Biochemist: The target is an IS110 family transposase from Oxalobacteraceae, possibly just one domain of it: SEEDKMQVWYLGIDVAKAKVDCALRQPDGKHKHKVFDNNRSGFEELHQWLLEREVTELHVCMEATGVYWENIAEYLANQGYVV

The starting design is a 94-residue minibinder: MKKKIKTYIFVLSFNKDKEDKDKIKKDTVKLSLIFSDGKKLEEFLKPDKKQHKEILKEFRKIFLLFSKNKETDKPEKIIEIYENLKERFLKIIK

Predicted complex (target, then binder):
């Protein structure tokens, strides 16, 4: 895309055992925040939250204790396609 | 039709002692870059308590690093951002 700044979204995630605290930065610099469960149901809600904004390219940054980041990272990496 | 979100995932993770609120006995911090195809780059760091706080500050500035690399849909540019961040962390520790 020639307009990377307009199409690139940034997602910061503070990962805990039970919850993931997400901050989505829009290309214009505005932020949206939402907390999801750290399980499949919460990951599906996060994915829908991103699709509602027509996100096509996403840079994700996570801070996590232990291994609690692995499930959400795997989920996000594998969600290249949704039918 | 499925929608695809091209995703690059930077992870800063901390080892904790037995997943309790207590820290794991080695103060290990791991920086990871994860690609959509499952490939990973990883670096393990052993900061002291003060260095750990500085690493967190630098990690949180990662969005500034993204804005300096406008062609972020190219894997080599994402790897360059990862290497830059790793270099910053190593300078903090040394």

How does it sit on the target?

Structural biologist: Every structure and outcome we discuss is computed rather than measured. The binder's first strand, K6 to F14, pairs through backbone hydrogen bonds with the target from T56 to G66. Binder I5, I9 and V11 meet hydrophobic target residues, including L50, V60, M62 and W69. The binder's first helix lies across target Y10, H59 and C61, and binder R60 forms a salt bridge with target E63.

Biochemist: Call the best design so far the parent. What does S36P do in a binder loop?

Structural biologist: It is computed to be strongly favorable, and this variant becomes the parent. Serine grazes target A77 and N78, while proline grazes only A77. Elsewhere, binder T7 gains contact with target L58, while binder K4 and I5 lose contacts with target Y81 and G80, respectively. That hardly explains so large a gain. Proline restricts the backbone, so it may hold the loop in a useful shape.

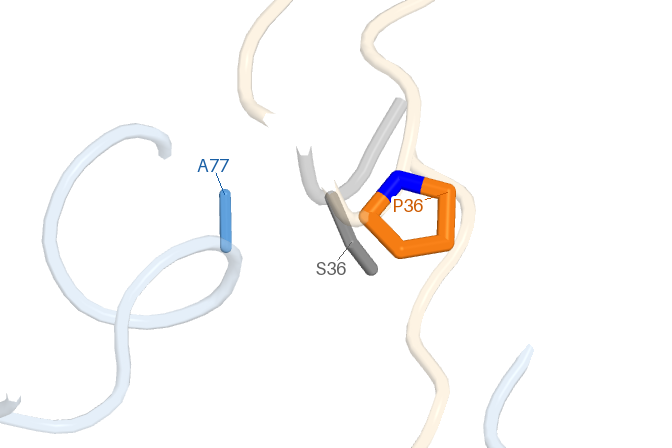
S36P beside target A77, with the old side chain gray, the new one orange and the target blue. Throughout, dashed lines are the polar contacts of just the one model drawn; some don't hold up in repeat predictions, and the text doesn't count them.

Biochemist: What about F10M with V11L, in the pairing strand?

Structural biologist: The predicted effect is negative, so the parent stays. Both positions keep their contacts: backbone bonds to target V60 and M62 at position 10, and packing against target M62 and W69 at 11. The binder shifts, however, perhaps to accommodate the new shapes. Neither mutation can be blamed separately.

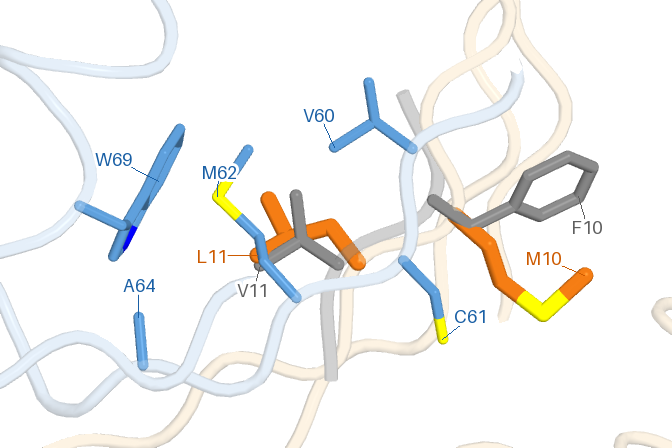
F10M and V11L with target V60, C61, M62, A64 and W69.

Biochemist: And Y8Q, in the same strand?

Structural biologist: That is predicted to be severely damaging and is dropped. Tyrosine lies against target H59 while its backbone pairs with target L58 and V60. With glutamine, the binder cannot be placed reliably. Glutamine could make the same backbone bonds, so I infer that the aromatic side chain helps support the pairing.

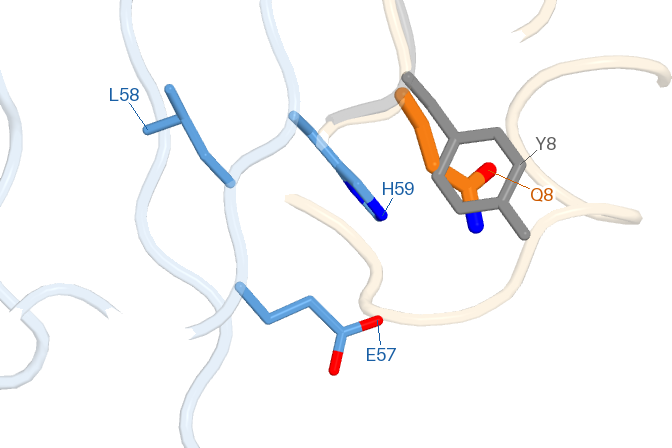
Y8Q with target E57, L58 and H59.

Biochemist: How do the loop mutations M1A and T72V fare together?

Structural biologist: They are predicted to be tolerated, without a gain, so neither is kept. Binder position 1 goes from no consistent contact to brushing target Y81. At 72, threonine and the similarly shaped valine both skim target Y10 and H59, suggesting that the hydroxyl contributes little in this parent.

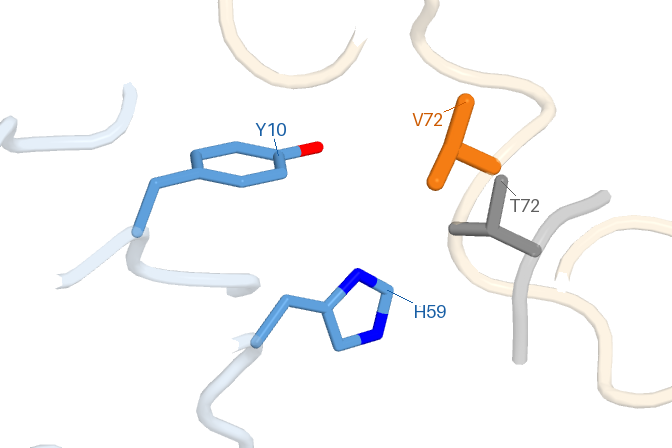
T72V with target Y10 and H59.

Biochemist: What happens with K4R, in the loop before the pairing strand?

Structural biologist: The predicted effect is neutral, and lysine stays. It only brushes target T56, whereas arginine hydrogen-bonds to the backbone of target A77 and N78 and rests against target Y81. The cost of immobilizing a flexible side chain may offset those additions.

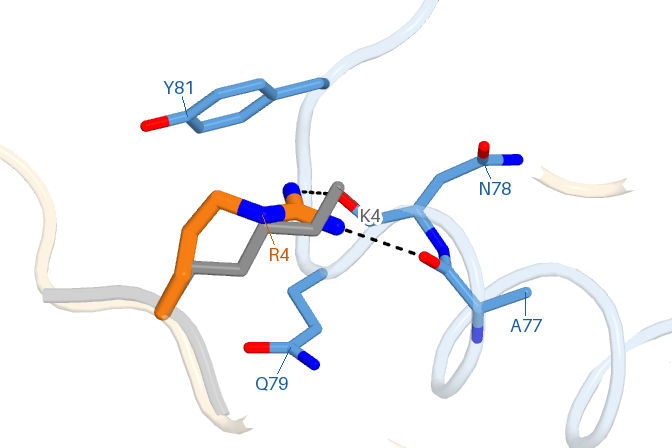
K4R with target A77, N78, Q79 and Y81.

Biochemist: And L12R, within the strand?

Structural biologist: It is computed to be unfavorable, so leucine remains. The backbone bonds to target M62 and A64 survive, and binder D37 gains contact with target Y81, so the contacts don't explain it. Possibly a charged group is poorly accommodated where leucine sits.

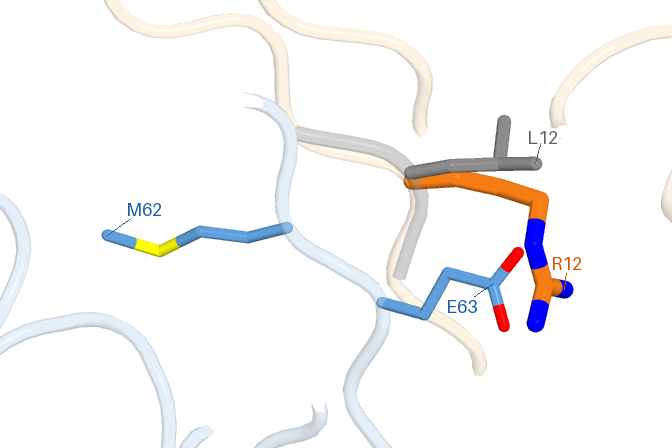
L12R with target M62 and E63.

Biochemist: Back at loop position 36, what does P36L do?

Structural biologist: It is predicted to be damaging, and proline is retained. The light contact with target A77 disappears and the binder shifts. Binder P75 meets target D21, C22 and A23, but binder I5 leaves target H47 and L50, and binder T7 leaves target L58. Proline outperforming both serine and leucine fits a role in shaping the loop.

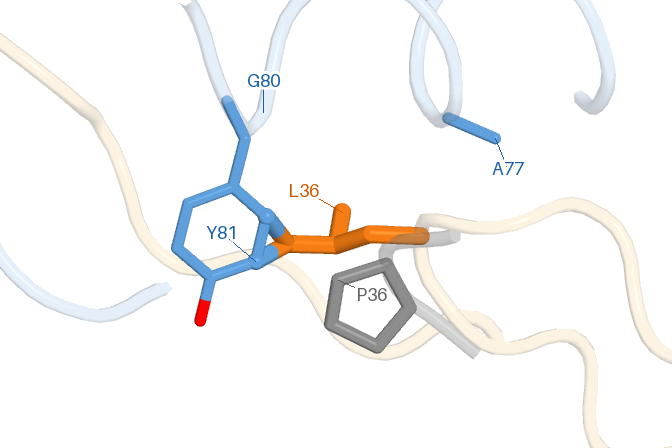
P36L with target A77, G80 and Y81.

Biochemist: What about F63L, in the first helix?

Structural biologist: This is computed to be neutral and isn't adopted. Leucine covers target C61 as phenylalanine does, so the ring seems dispensable. New contacts elsewhere, such as binder K16 with target T65, bring no net benefit.

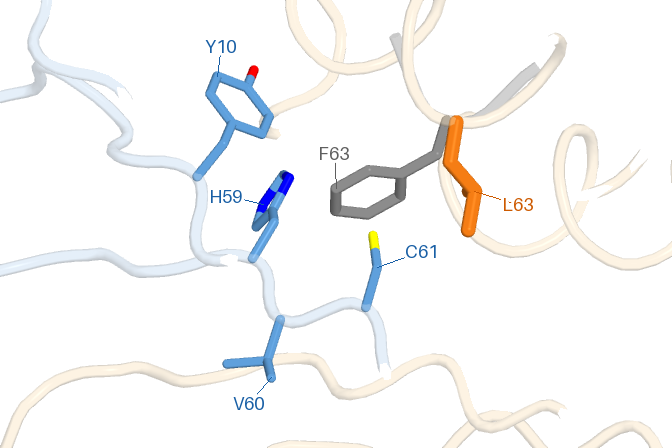
F63L with target Y10, H59, V60 and C61.

Biochemist: And F63M?

Structural biologist: It is predicted to be advantageous and joins S36P in the parent. Methionine keeps the contact with target C61, and its backbone gains a hydrogen bond to target Y10. Unbranched and flexible, it may let the helix settle in a way that phenylalanine and leucine do not.

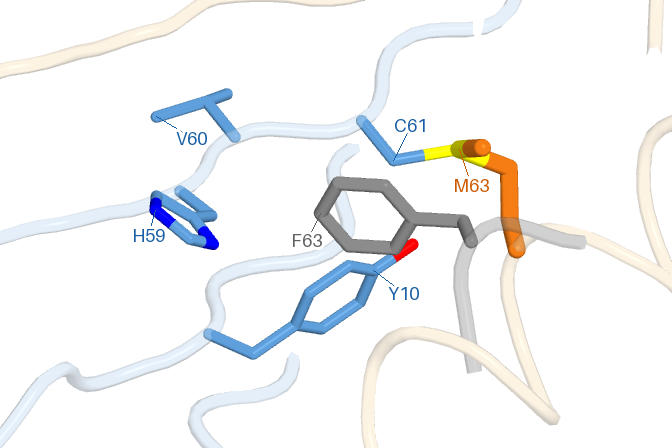
F63M with target Y10, H59, V60 and C61.

Biochemist: What comes of E58S with F66L, also in that helix?

Structural biologist: The predicted effect is positive, and both are carried forward. Binder position 58 has no consistent target contact either way, and leucine at 66 keeps phenylalanine's partners, target Y10 and H59. In the following loop, binder K70 now meets target Q7 and pairs with the backbone of target V8, while binder T72 hydrogen-bonds to target E57. Binder D73 also loses its potentially repulsive approach to that glutamate, though binder I9 loses contact with target M62. The smaller leucine may let the loop settle, but neither mutation is tested alone.

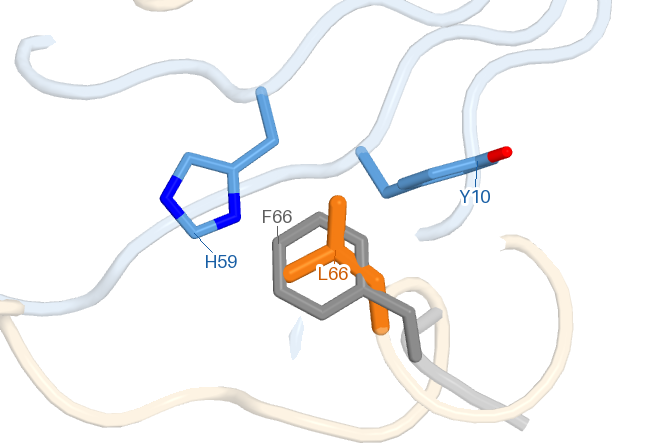
F66L with target Y10 and H59.

Biochemist: How does S13N do in the pairing strand?

Structural biologist: It is predicted to be tolerated, with no advantage, so serine stays. Both residues lie against target W69. Asparagine adds hydrogen bonds to that tryptophan and to the backbone of target A64 and G66. Meanwhile, binder K70 loses target Q7 and binder D73 loses a bond to target H59, so gains and losses may cancel.

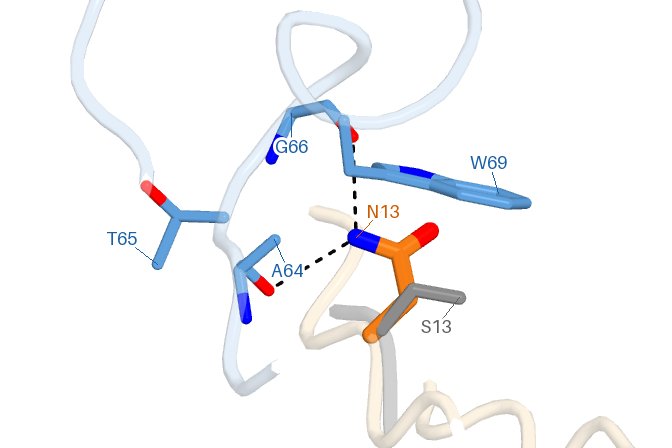
S13N with target A64, T65, G66 and W69.

Biochemist: What if the strand mutation I9V accompanies P36L?

Structural biologist: The pair is computed to be highly unfavorable and is discarded. In the parent, binder I9 nestles against target V60 and L76, and binder P36 skims target A77. The variant has no dependable placement. Shortening isoleucine may loosen hydrophobic packing, but P36L alone is unfavorable in an earlier parent, so valine's share is unknown.

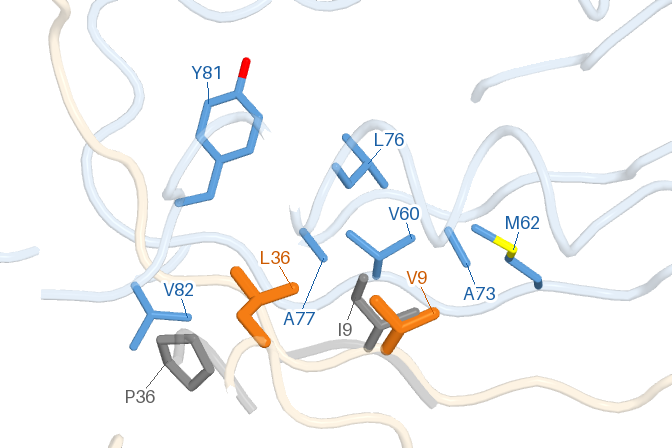
I9V and P36L with target residues including V60, M62, L76 and A77.

Biochemist: And E80A, in the second helix?

Structural biologist: The predicted effect is negligible, leaving the parent unchanged. Neither residue makes a lasting target contact, which fits a position outside the interface.

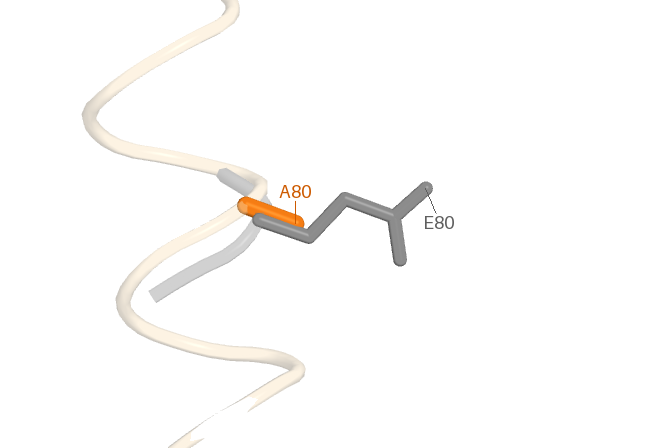
E80A, with no target residue near enough to draw.

Biochemist: What does T72P do in the loop after the first helix?

Structural biologist: Its predicted effect is strongly negative, so threonine stays. Threonine touches and hydrogen-bonds to target E57, while proline lies against target M6 and V8 instead. Binder I5 and T7 lose their bonds to target Q79, and binder L66 leaves target H59. Valine is tolerated here in an earlier parent lacking the E57 bond, so the cause could be proline's backbone constraint, the lost bond, or both.

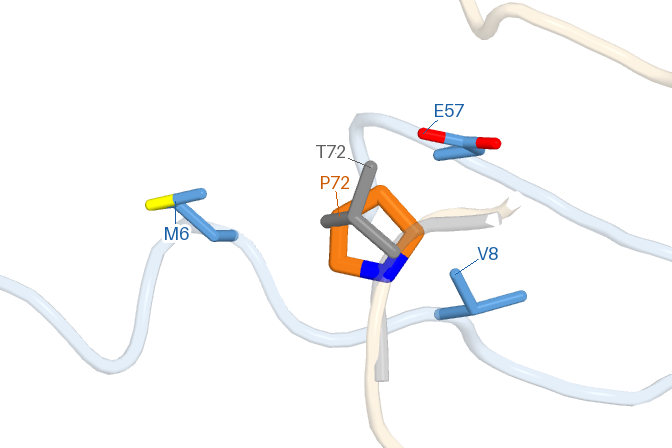
T72P with target M6, V8 and E57.

Biochemist: What about K40R, in the third strand?

Structural biologist: It is computed to be neutral and isn't kept. Lysine has no regular target partner, and arginine only just reaches target W69, probably too lightly to matter. Binder K70 also loses contact with target Q7.

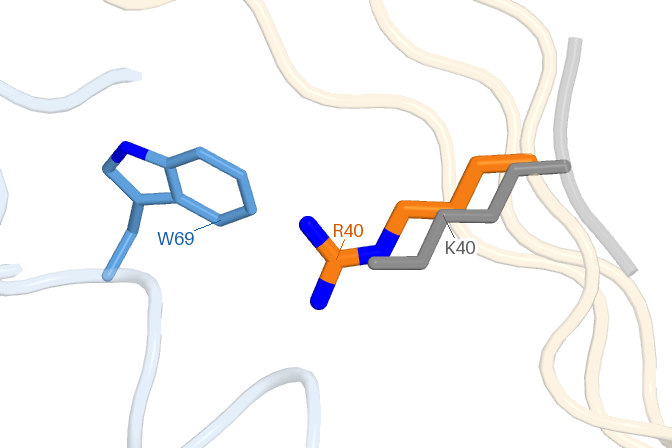
K40R with target W69.

Biochemist: How does K4R fare on the current parent?

Structural biologist: Again the predicted effect is neutral, and lysine remains. Arginine trades faint contacts with target T56 and Q79 for bonds to the backbone of target A77 and N78 and packing against target Y81, while binder K70 loses target Q7. In both parents, a better-connected side chain fails to improve the design.

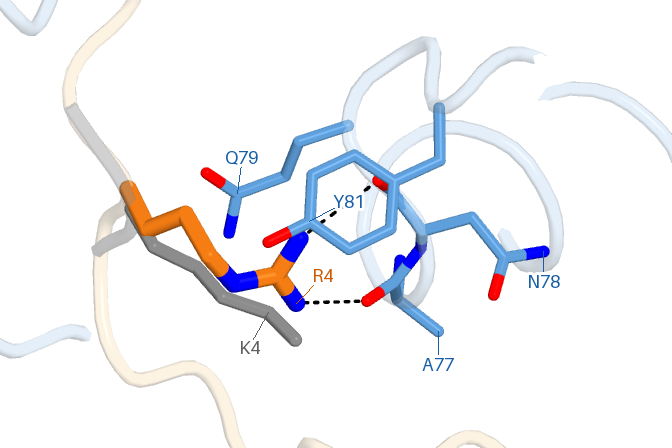
K4R on this parent, with target A77, N78, Q79 and Y81.

Biochemist: And the loop mutation K70Q?

Structural biologist: It is predicted to be tolerated, with no gain, and isn't adopted. Glutamine preserves the backbone pairing with target V8 and the contact with target P27. It gives up target Q7 and bonds to the backbone of target P27, while binder T72 gains a bond to that of target M6. The positive charge appears unnecessary.

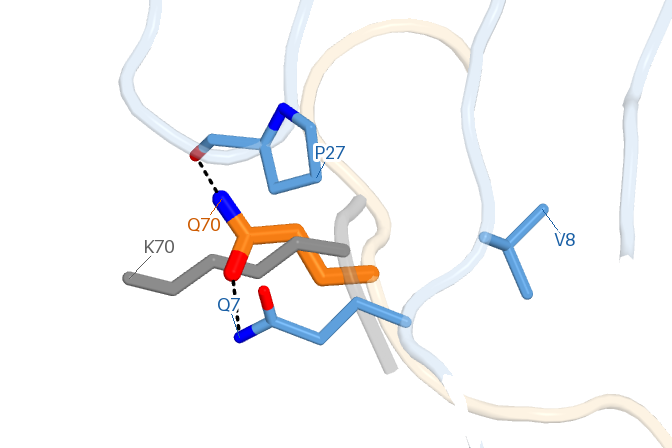
K70Q with target Q7, V8 and P27.

Biochemist: What happens with F59Y, in the first helix?

Structural biologist: That is computed to be unfavorable, so phenylalanine stays. It rests against target C61 and E63. Tyrosine keeps the E63 contact and bonds to the backbone of target M62, but leaves C61. Binder L66 also loses target H59, and binder K70 loses target Q7 and V8. Satisfying the added hydroxyl may displace the helix and its loop.

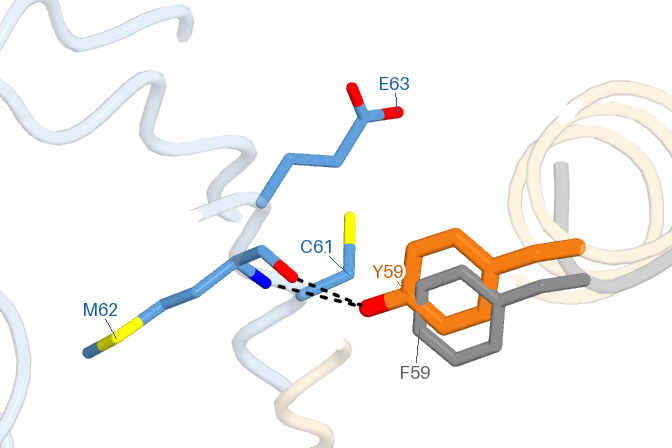
F59Y with target C61, M62 and E63.

Biochemist: Which design is best overall?

Structural biologist: The one carrying S36P, E58S, F63M and F66L. Together they are computed to be strongly favorable relative to the start, and the interface is confidently predicted. Its sequence is: MKKKIKTYIFVLSFNKDKEDKDKIKKDTVKLSLIFPDGKKLEEFLKPDKKQHKEILKSFRKIMLLLSKNKETDKPEKIIEIYENLKERFLKIIK

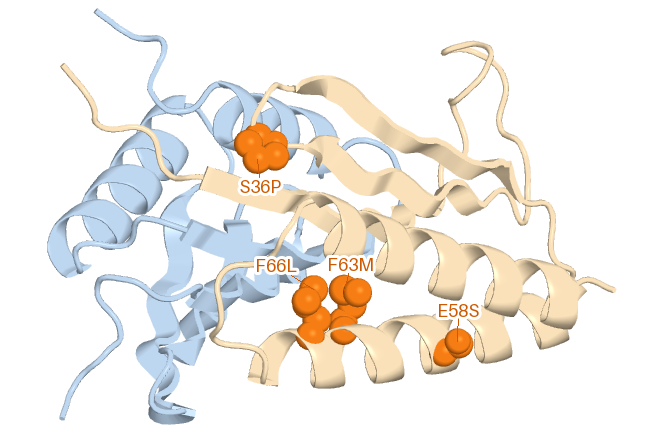
The final complex, with the target pale blue, the binder pale orange and side chains that differ from the start as orange spheres.

Biochemist: So what does this target want from a binder?

Structural biologist: The predictions favor a strand at binder positions 6 to 14 that pairs with the target's backbone. They favor keeping tyrosine at 8 against target H59, isoleucine at 9 against target V60 and L76, and the hydrophobic binder residues F10, V11 and L12, although 9, 10 and 11 are only changed in combinations.

In the binder's helix, they favor phenylalanine at 59 and flexible methionine at 63 over target C61, plus leucine at 66 against target Y10 and H59, accompanied by serine at 58. Binder R60 retains its salt bridge to target E63 but is never varied. In the loops, they favor proline at 36, backbone pairing from 70 to target V8, and threonine at 72 beside target E57.

They argue against glutamine at binder position 8, methionine at 10 combined with leucine at 11, arginine at 12, leucine at 36, tyrosine at 59 and proline at 72. Extra hydrogen bonds at 4, 13 or 70 bring no predicted benefit. What the predictions appear to favor is side chains that let the strand, helix and loop all sit on the target together.